An isoleucine on a helix of a GntR family transcriptional regulator from Bacillota offers its greasy side chain to both chains of an antibody Fv. Around it lie a hydrophobic patch and a stretch rich in charged residues. All structures here are computed, and each effect comes from comparing predicted interfaces, with nothing measured.

The target sequence: MFSIDTRGDKPIYEQIIDNIKELSVKGILKTNDKLPSIRELAGILTVNPNTVSKAYQELERQKVIETIRGRGTFMCEIKSSEIDVERLKKTMEKLKDICIELSHMGFDKNKIIEEIENIYKEIKKED

The starting Fv: VH: QVQLVQSGAEVKKPGESVKVSCKASGYTFTTYLMHWVRQAPGQGLEWMGWILETLLLFQYNEKFKGRVTITADKSTSTAYMELSSLRSEDTAVYYCARTDSDIMYWGQGTTVTVSS VL: DIQMTQSPSSLSASVGDRVTITCKASQNIDSYLAWYQQKPGKAPKLLISSASSLQSGVPSRFSGSGSGTDFTLTISSLQPEDFATYFCQQGLTAQLTFGQGTKVEIK

Numbering runs sequentially along each chain. Antibody residues are marked heavy or light, and unmarked residues are the target's.

The isoleucine is I44, met at the outset by heavy L33, heavy W50 and light A94. In CDR-H2, heavy L55, L56 and L57 cover the hydrophobic patch formed by F2, L23, I28, L29 and P36. CDR-H1 meets K34, and light Y32 lies against R39. Each design is made from the working design, the best so far, and compared with it.

## Design 1: heavy position 31

For the heavy T31G variant, we'd expect stronger binding than the starting design's. The threonine in CDR-H1 rests against K34, whereas glycine only grazes K34, L35 and P36. These contacts do not explain the gain, though losing a branched side chain may let the backbone settle more comfortably. The replacement is carried forward.

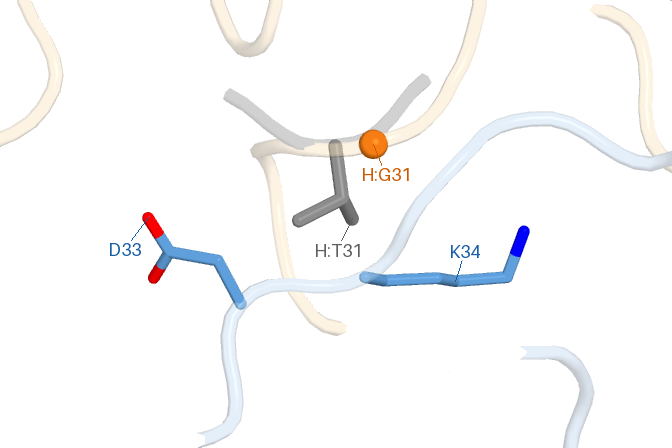
Heavy T31G beside target D33 and K34, with the old side chain gray, the new one orange and target residues blue. Here and below, any dashes link polar atoms that lie close in one sampled model; some don't hold up in repeat predictions, and the text doesn't count them.

## Design 2: heavy 50 and 55, light 32

Heavy W50Y, heavy L55I and light Y32G together are predicted to make a far less potent binder. The original residues lie against I44, the hydrophobic patch and R39, respectively. The variant cannot be placed reliably on the target, and no single replacement can be blamed. The working design stands.

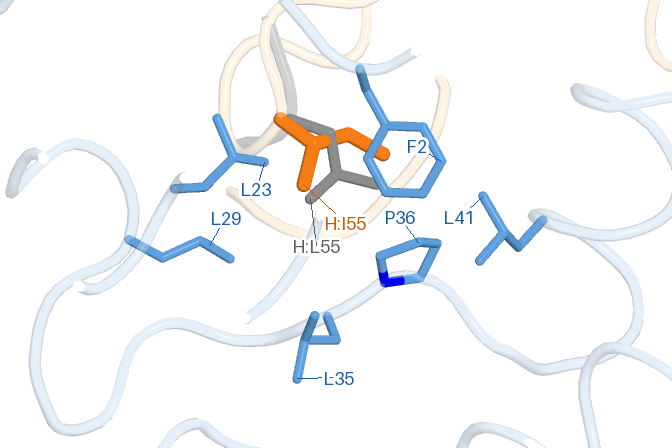
Heavy L55I among target F2, L23, L29, L35, P36 and L41.

## Design 3: heavy position 55

After heavy L55E, the modelled binder holds the target far more loosely than the working design does. The leucine nestles among F2, L29 and P36, while the glutamate variant finds no dependable pose. A carboxylate here would probably have to shed water with no charged partner to compensate. Leucine stays.

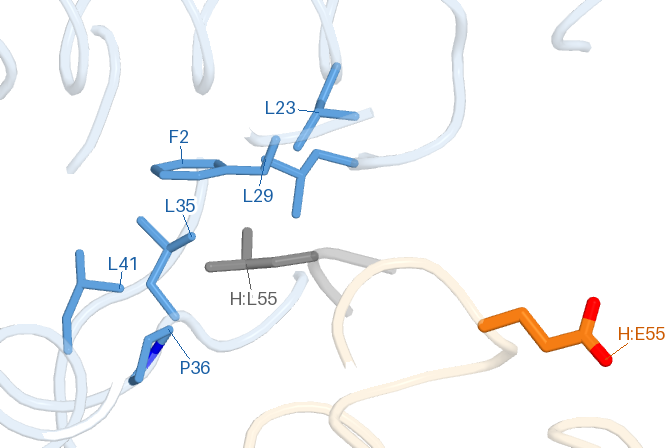
Heavy L55E, laid onto the earlier pose, among target F2, L23, L29, L35, P36 and L41.

## Design 4: heavy position 33

With heavy L33T, we'd expect binding to be stronger. This CDR-H1 position trades packing on I44 for a hydrogen bond to E40. Heavy Y32 also bonds to K34 and heavy L55 reaches L23, although heavy D100 comes near the like charge of E40. A small hydroxyl-bearing residue seems to suit this border between acidic and greasy surface. This becomes the working design.

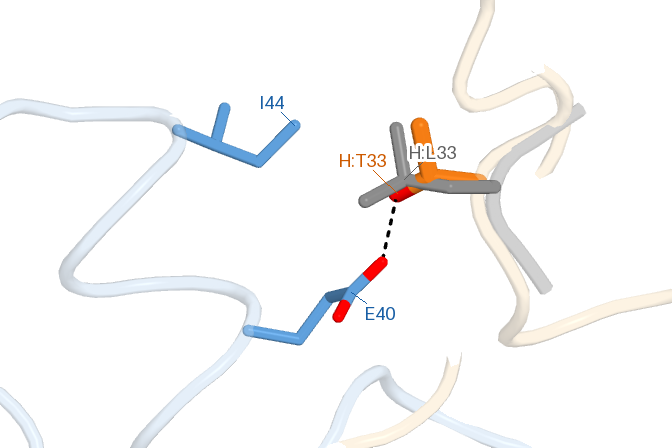
Heavy L33T beside target E40 and I44.

## Design 5: heavy position 52

Heavy L52I is predicted to render the binder far less potent. The CDR-H2 leucine touches P36, and isoleucine touches I44 as well. Elsewhere, heavy T33 gains a backbone hydrogen bond to E40 and heavy D100 moves off that acid, but heavy L55 loses F2 and heavy Y32 its bond to K34. Branching nearer the backbone may displace the loop, so an added contact need not mean a better fit. The replacement is dropped.

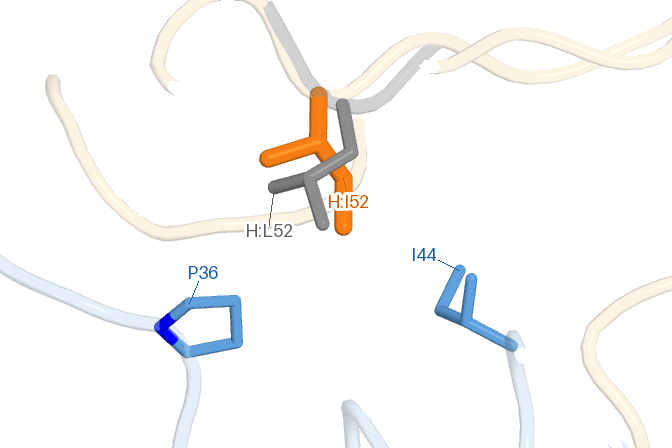
Heavy L52I beside target P36 and I44.

## Design 6: heavy 30 and 99, light 93

After heavy T30I, heavy T99S and light T93I, the binder is computed to hold on more tightly. Heavy 30 goes from brushing K34 to resting on D33. Heavy 99 keeps its hydrogen bond to E40, and light 93 remains peripheral.

In CDR-H3, heavy D100 gains a salt bridge with K34 and a hydrogen bond to the S37 backbone, while heavy S101 also bonds to S37. This network plausibly outweighs the lost links from heavy Y32 to K34 and heavy K74 to D33. The credit cannot be divided, and all three replacements are carried forward.

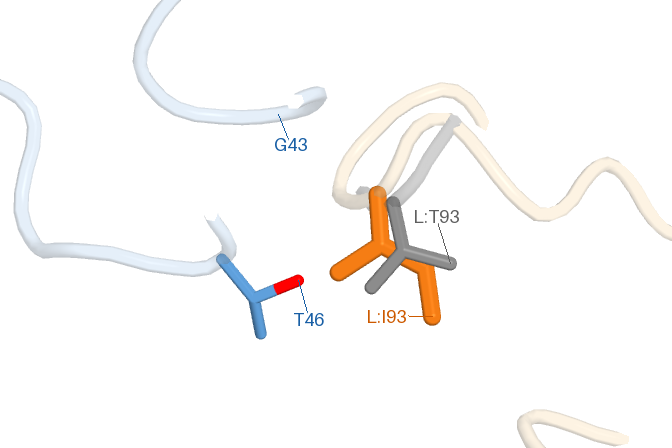
Light T93I beside target G43 and T46.

## Design 7: heavy position 50

For the heavy W50V variant, we'd expect far weaker binding. Valine still touches I44, and heavy L55 and L57 find new hydrophobic contacts. However, heavy I30 leaves D33, heavy T33 leaves I44, and heavy D100 loses its salt bridge. The broad tryptophan ring may set how the whole Fv sits, and it is retained.

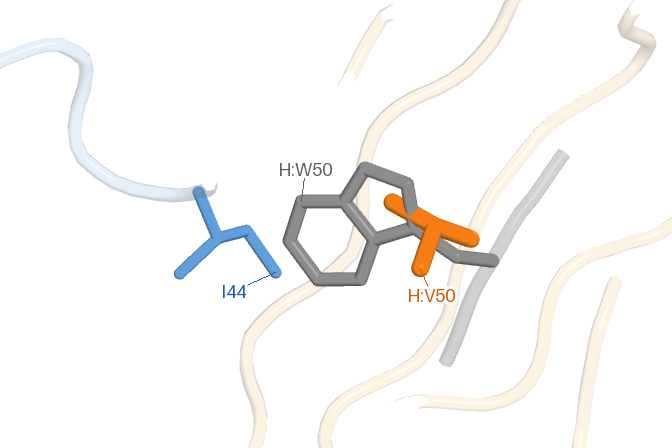
Heavy W50V beside target I44.

## Design 8: heavy position 100

Heavy D100L makes for a far less potent binder in the prediction. The aspartate pairs with K34 and hydrogen-bonds to S37, while leucine makes no lasting contact. The bonds from heavy S99 to E40 and heavy S101 to S37 disappear too. Keeping an acid near E40 appears a small price for this network, and aspartate stays.

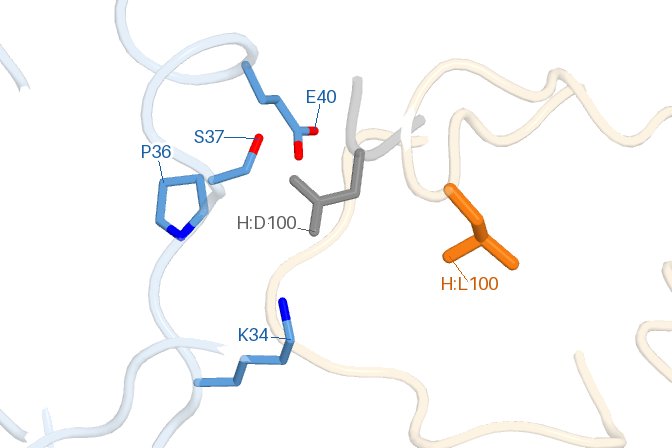
Heavy D100L among target K34, P36, S37 and E40.

## Design 9: heavy position 55

After heavy L55V, the predicted grip is far looser. Valine keeps F2 and L23 but no longer reaches L29 or P36. Heavy D102 gains a salt bridge with R39, yet heavy D100 loses its own with K34, and CDR-H1 loses packing on D33 and I44. Being nonpolar is apparently not enough here, and leucine's length and shape seem to matter. The working design is unchanged.

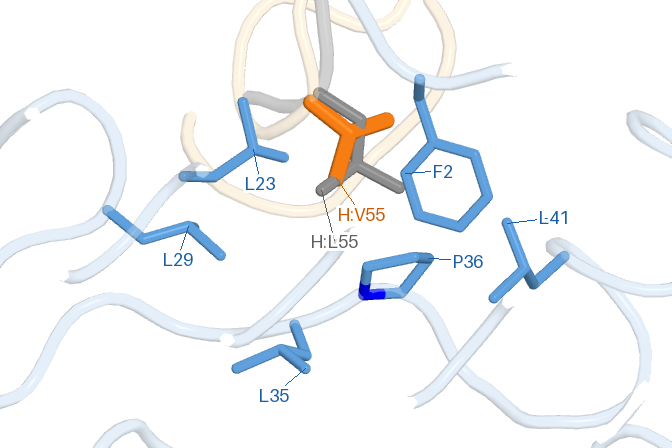
Heavy L55V among target F2, L23, L29, L35, P36 and L41.

## Design 10: heavy 31 and 50, light 94

With heavy G31T, heavy W50I and light A94T, we'd expect much weaker binding. Heavy 31 gives up a backbone hydrogen bond to K34, heavy 50 only skims I44, and light 94 loses both its packing on I44 and its backbone bond with G43. Heavy L57 and Q59 move onto I44, evidently without compensating. The heavy-chain results echo designs 1 and 7, but the effect of light A94T is not isolated. None is kept.

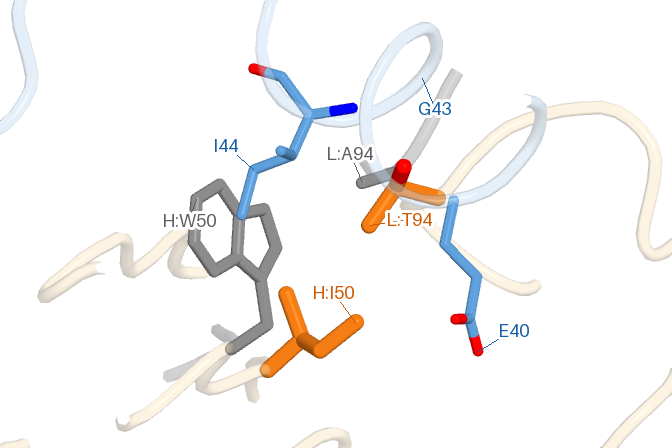
Light A94T and heavy W50I around target E40, G43 and I44.

## Design 11: light position 32

Light Y32I is predicted to lower the binder's potency. The CDR-L1 tyrosine lies against R39, whereas isoleucine has no stable partner. Light L92 also loses its backbone hydrogen bond to R39, and a regained salt bridge from heavy K74 to D33 does not offset the losses. A flat aromatic ring probably suits arginine better than a short branched chain does. Tyrosine remains.

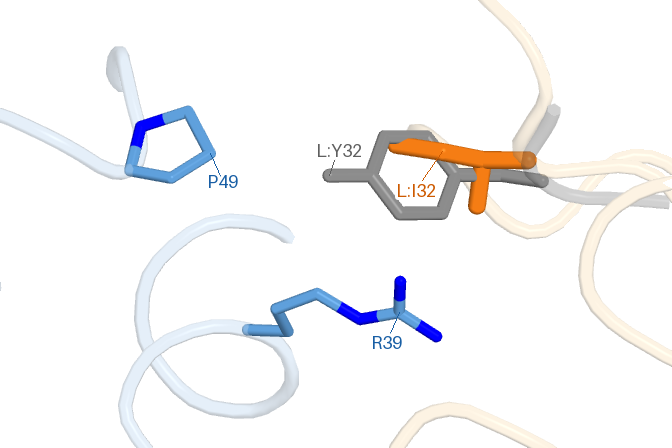
Light Y32I beside target R39 and P49.

## Design 12: heavy 30 and 101, light 92

After heavy I30S, heavy S101G and light L92D, the modelled hold is looser. Heavy 30 swaps packing on D33 for a hydrogen bond to the K34 backbone. Heavy 101 keeps its backbone bond to E40 but lets go of S37 and R39, and light 92 loses its bond to R39. Heavy D100 also parts from K34. Thinning this polar network may be the cost, though the causes are entangled. The set is dropped.

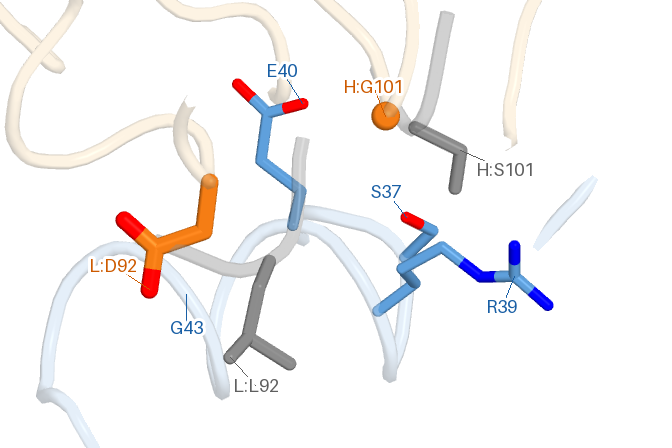
Heavy S101G and light L92D near target S37, R39, E40 and G43.

## Design 13: heavy 33, 54 and 56

For the variant with heavy T33K, T54R and L56I, we'd expect far weaker binding. In the working design, heavy T33 bridges E40 and I44, heavy T54 borders the hydrophobic patch, and heavy L56 covers I28. No trustworthy complex emerges for the variant. Two long cationic side chains may crowd the interface, even with E40 nearby, but that is conjecture. The working design stands.

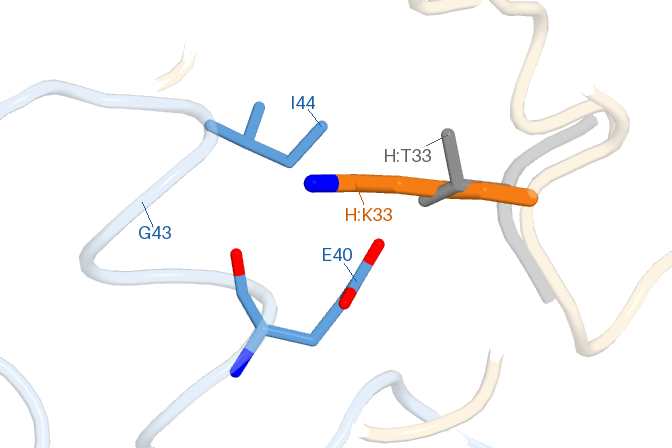
Heavy T33K, laid onto the earlier pose, near target E40, G43 and I44.

## Design 14: heavy position 54

Heavy T54Y is expected to leave the binder far less potent. Threonine makes only glancing contact with I28, L29 and K34, and tyrosine does no more with L23, I28, L29 and D33. Meanwhile, heavy L55 loses L23. The ring may nudge its neighbour out of place, although the contacts hardly account for so large a drop. Threonine stays.

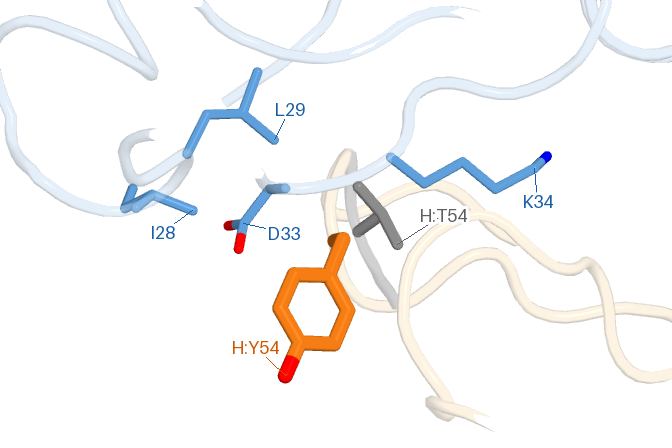
Heavy T54Y near target I28, L29, D33 and K34.

## Design 15: heavy 55 and 57, light 93

After heavy L55V, heavy L57E and light I93F, the computed hold is far looser. Both leucines normally meet F2, while light I93 skirts R39, G43 and T46. The variant's placement is too uncertain to read. Heavy L55V is costly alone, so little can be concluded about the other two, and all are set aside.

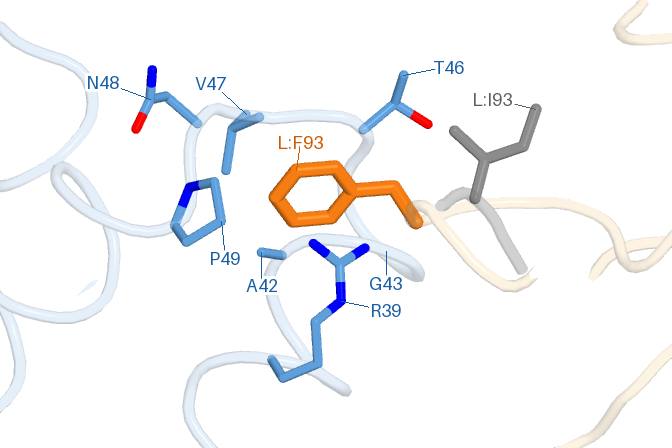
Light I93F, laid onto the earlier pose, near target R39, G43, T46 and P49.

## Design 16: heavy 33, 52 and 54

With heavy T33N, L52A and T54G, we'd expect binding to be far weaker. Heavy T33 and L52 both lean on I44 in the working design, with heavy T54 at the margin. The variant has no convincing pose. Stripping nonpolar surface from around I44 and loosening CDR-H2 could both contribute. Nothing is carried forward.

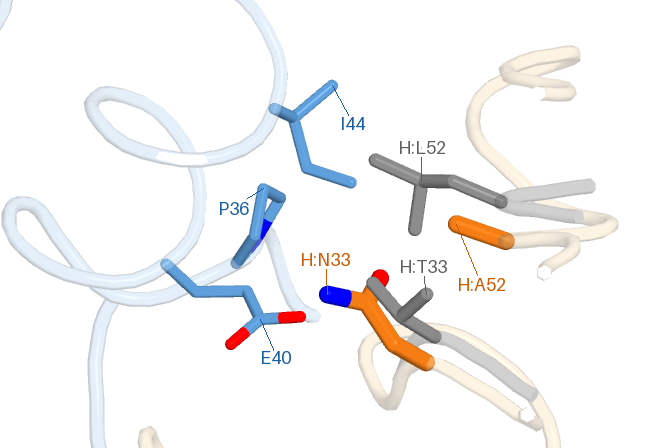
Heavy T33N and L52A, laid onto the earlier pose, near target P36, E40 and I44.

## Design 17: heavy 31 and 57, light 94

Heavy G31F, heavy L57W and light A94T are predicted to render the binder much less potent. Heavy G31 and light A94 bond through their backbones to K34 and G43, and heavy L57 rests on F2. All three grow larger, and the variant cannot be positioned with confidence. Crowding is a plausible but unconfirmed cause. The working design is retained.

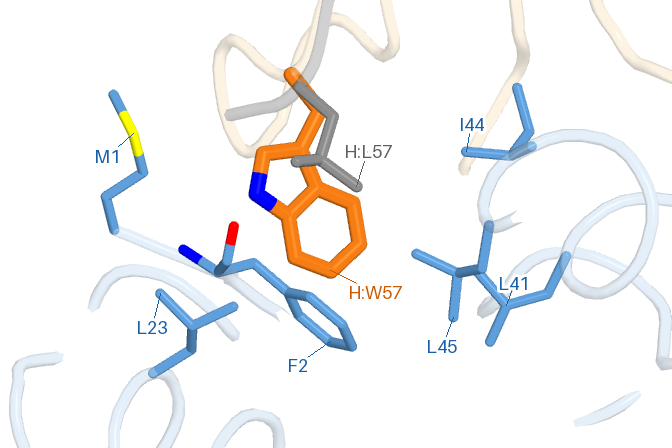
Heavy L57W, laid onto the earlier pose, near target M1, F2, L23, L41, I44 and L45.

## What the target asks of a binder

The best overall is design 6, which carries heavy T30I, T31G, L33T and T99S with light T93I. Its interface is modelled with confidence, and its predicted binding is far stronger than the starting design's.

Its sequence: VH: QVQLVQSGAEVKKPGESVKVSCKASGYTFIGYTMHWVRQAPGQGLEWMGWILETLLLFQYNEKFKGRVTITADKSTSTAYMELSSLRSEDTAVYYCARSDSDIMYWGQGTTVTVSS VL: DIQMTQSPSSLSASVGDRVTITCKASQNIDSYLAWYQQKPGKAPKLLISSASSLQSGVPSRFSGSGSGTDFTLTISSLQPEDFATYFCQQGLIAQLTFGQGTKVEIK

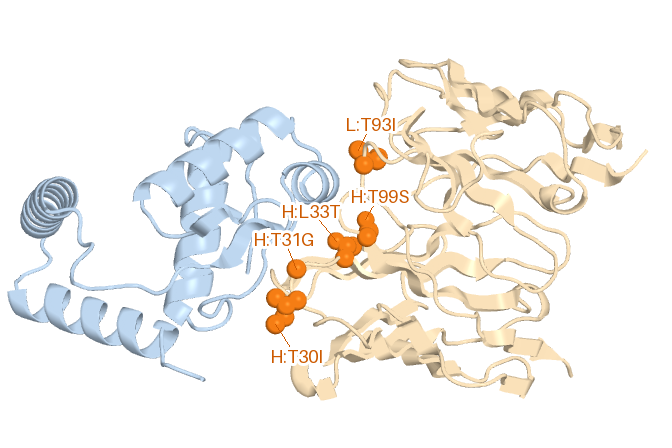
The final complex, with the target pale blue, the binder pale orange and side chains that differ from the start as orange spheres.

The predictions favor well-fitted nonpolar side chains on the hydrophobic surface: tryptophan at heavy 50 and leucine at heavy 52 against I44, and leucine at heavy 55 among F2, L23, L29 and P36. Heavy L56, heavy L57 and light A94 complete this packing, though none is tested alone.

On the polar surface, they favor glycine at heavy 31 beside K34, threonine at heavy 33 between E40 and I44, and aspartate at heavy 100 for K34 and S37, flanked by hydrogen-bonding serines. Against R39, they favor the aromatic ring of light Y32.

They disfavor a negative charge or a shorter side chain at heavy 55, a small residue at heavy 50, isoleucine at heavy 52, a bulky ring at heavy 54 and a nonpolar residue at heavy 100. Above all, they weigh against new contacts that come at the expense of the hydrophobic packing or the CDR-H3 polar network.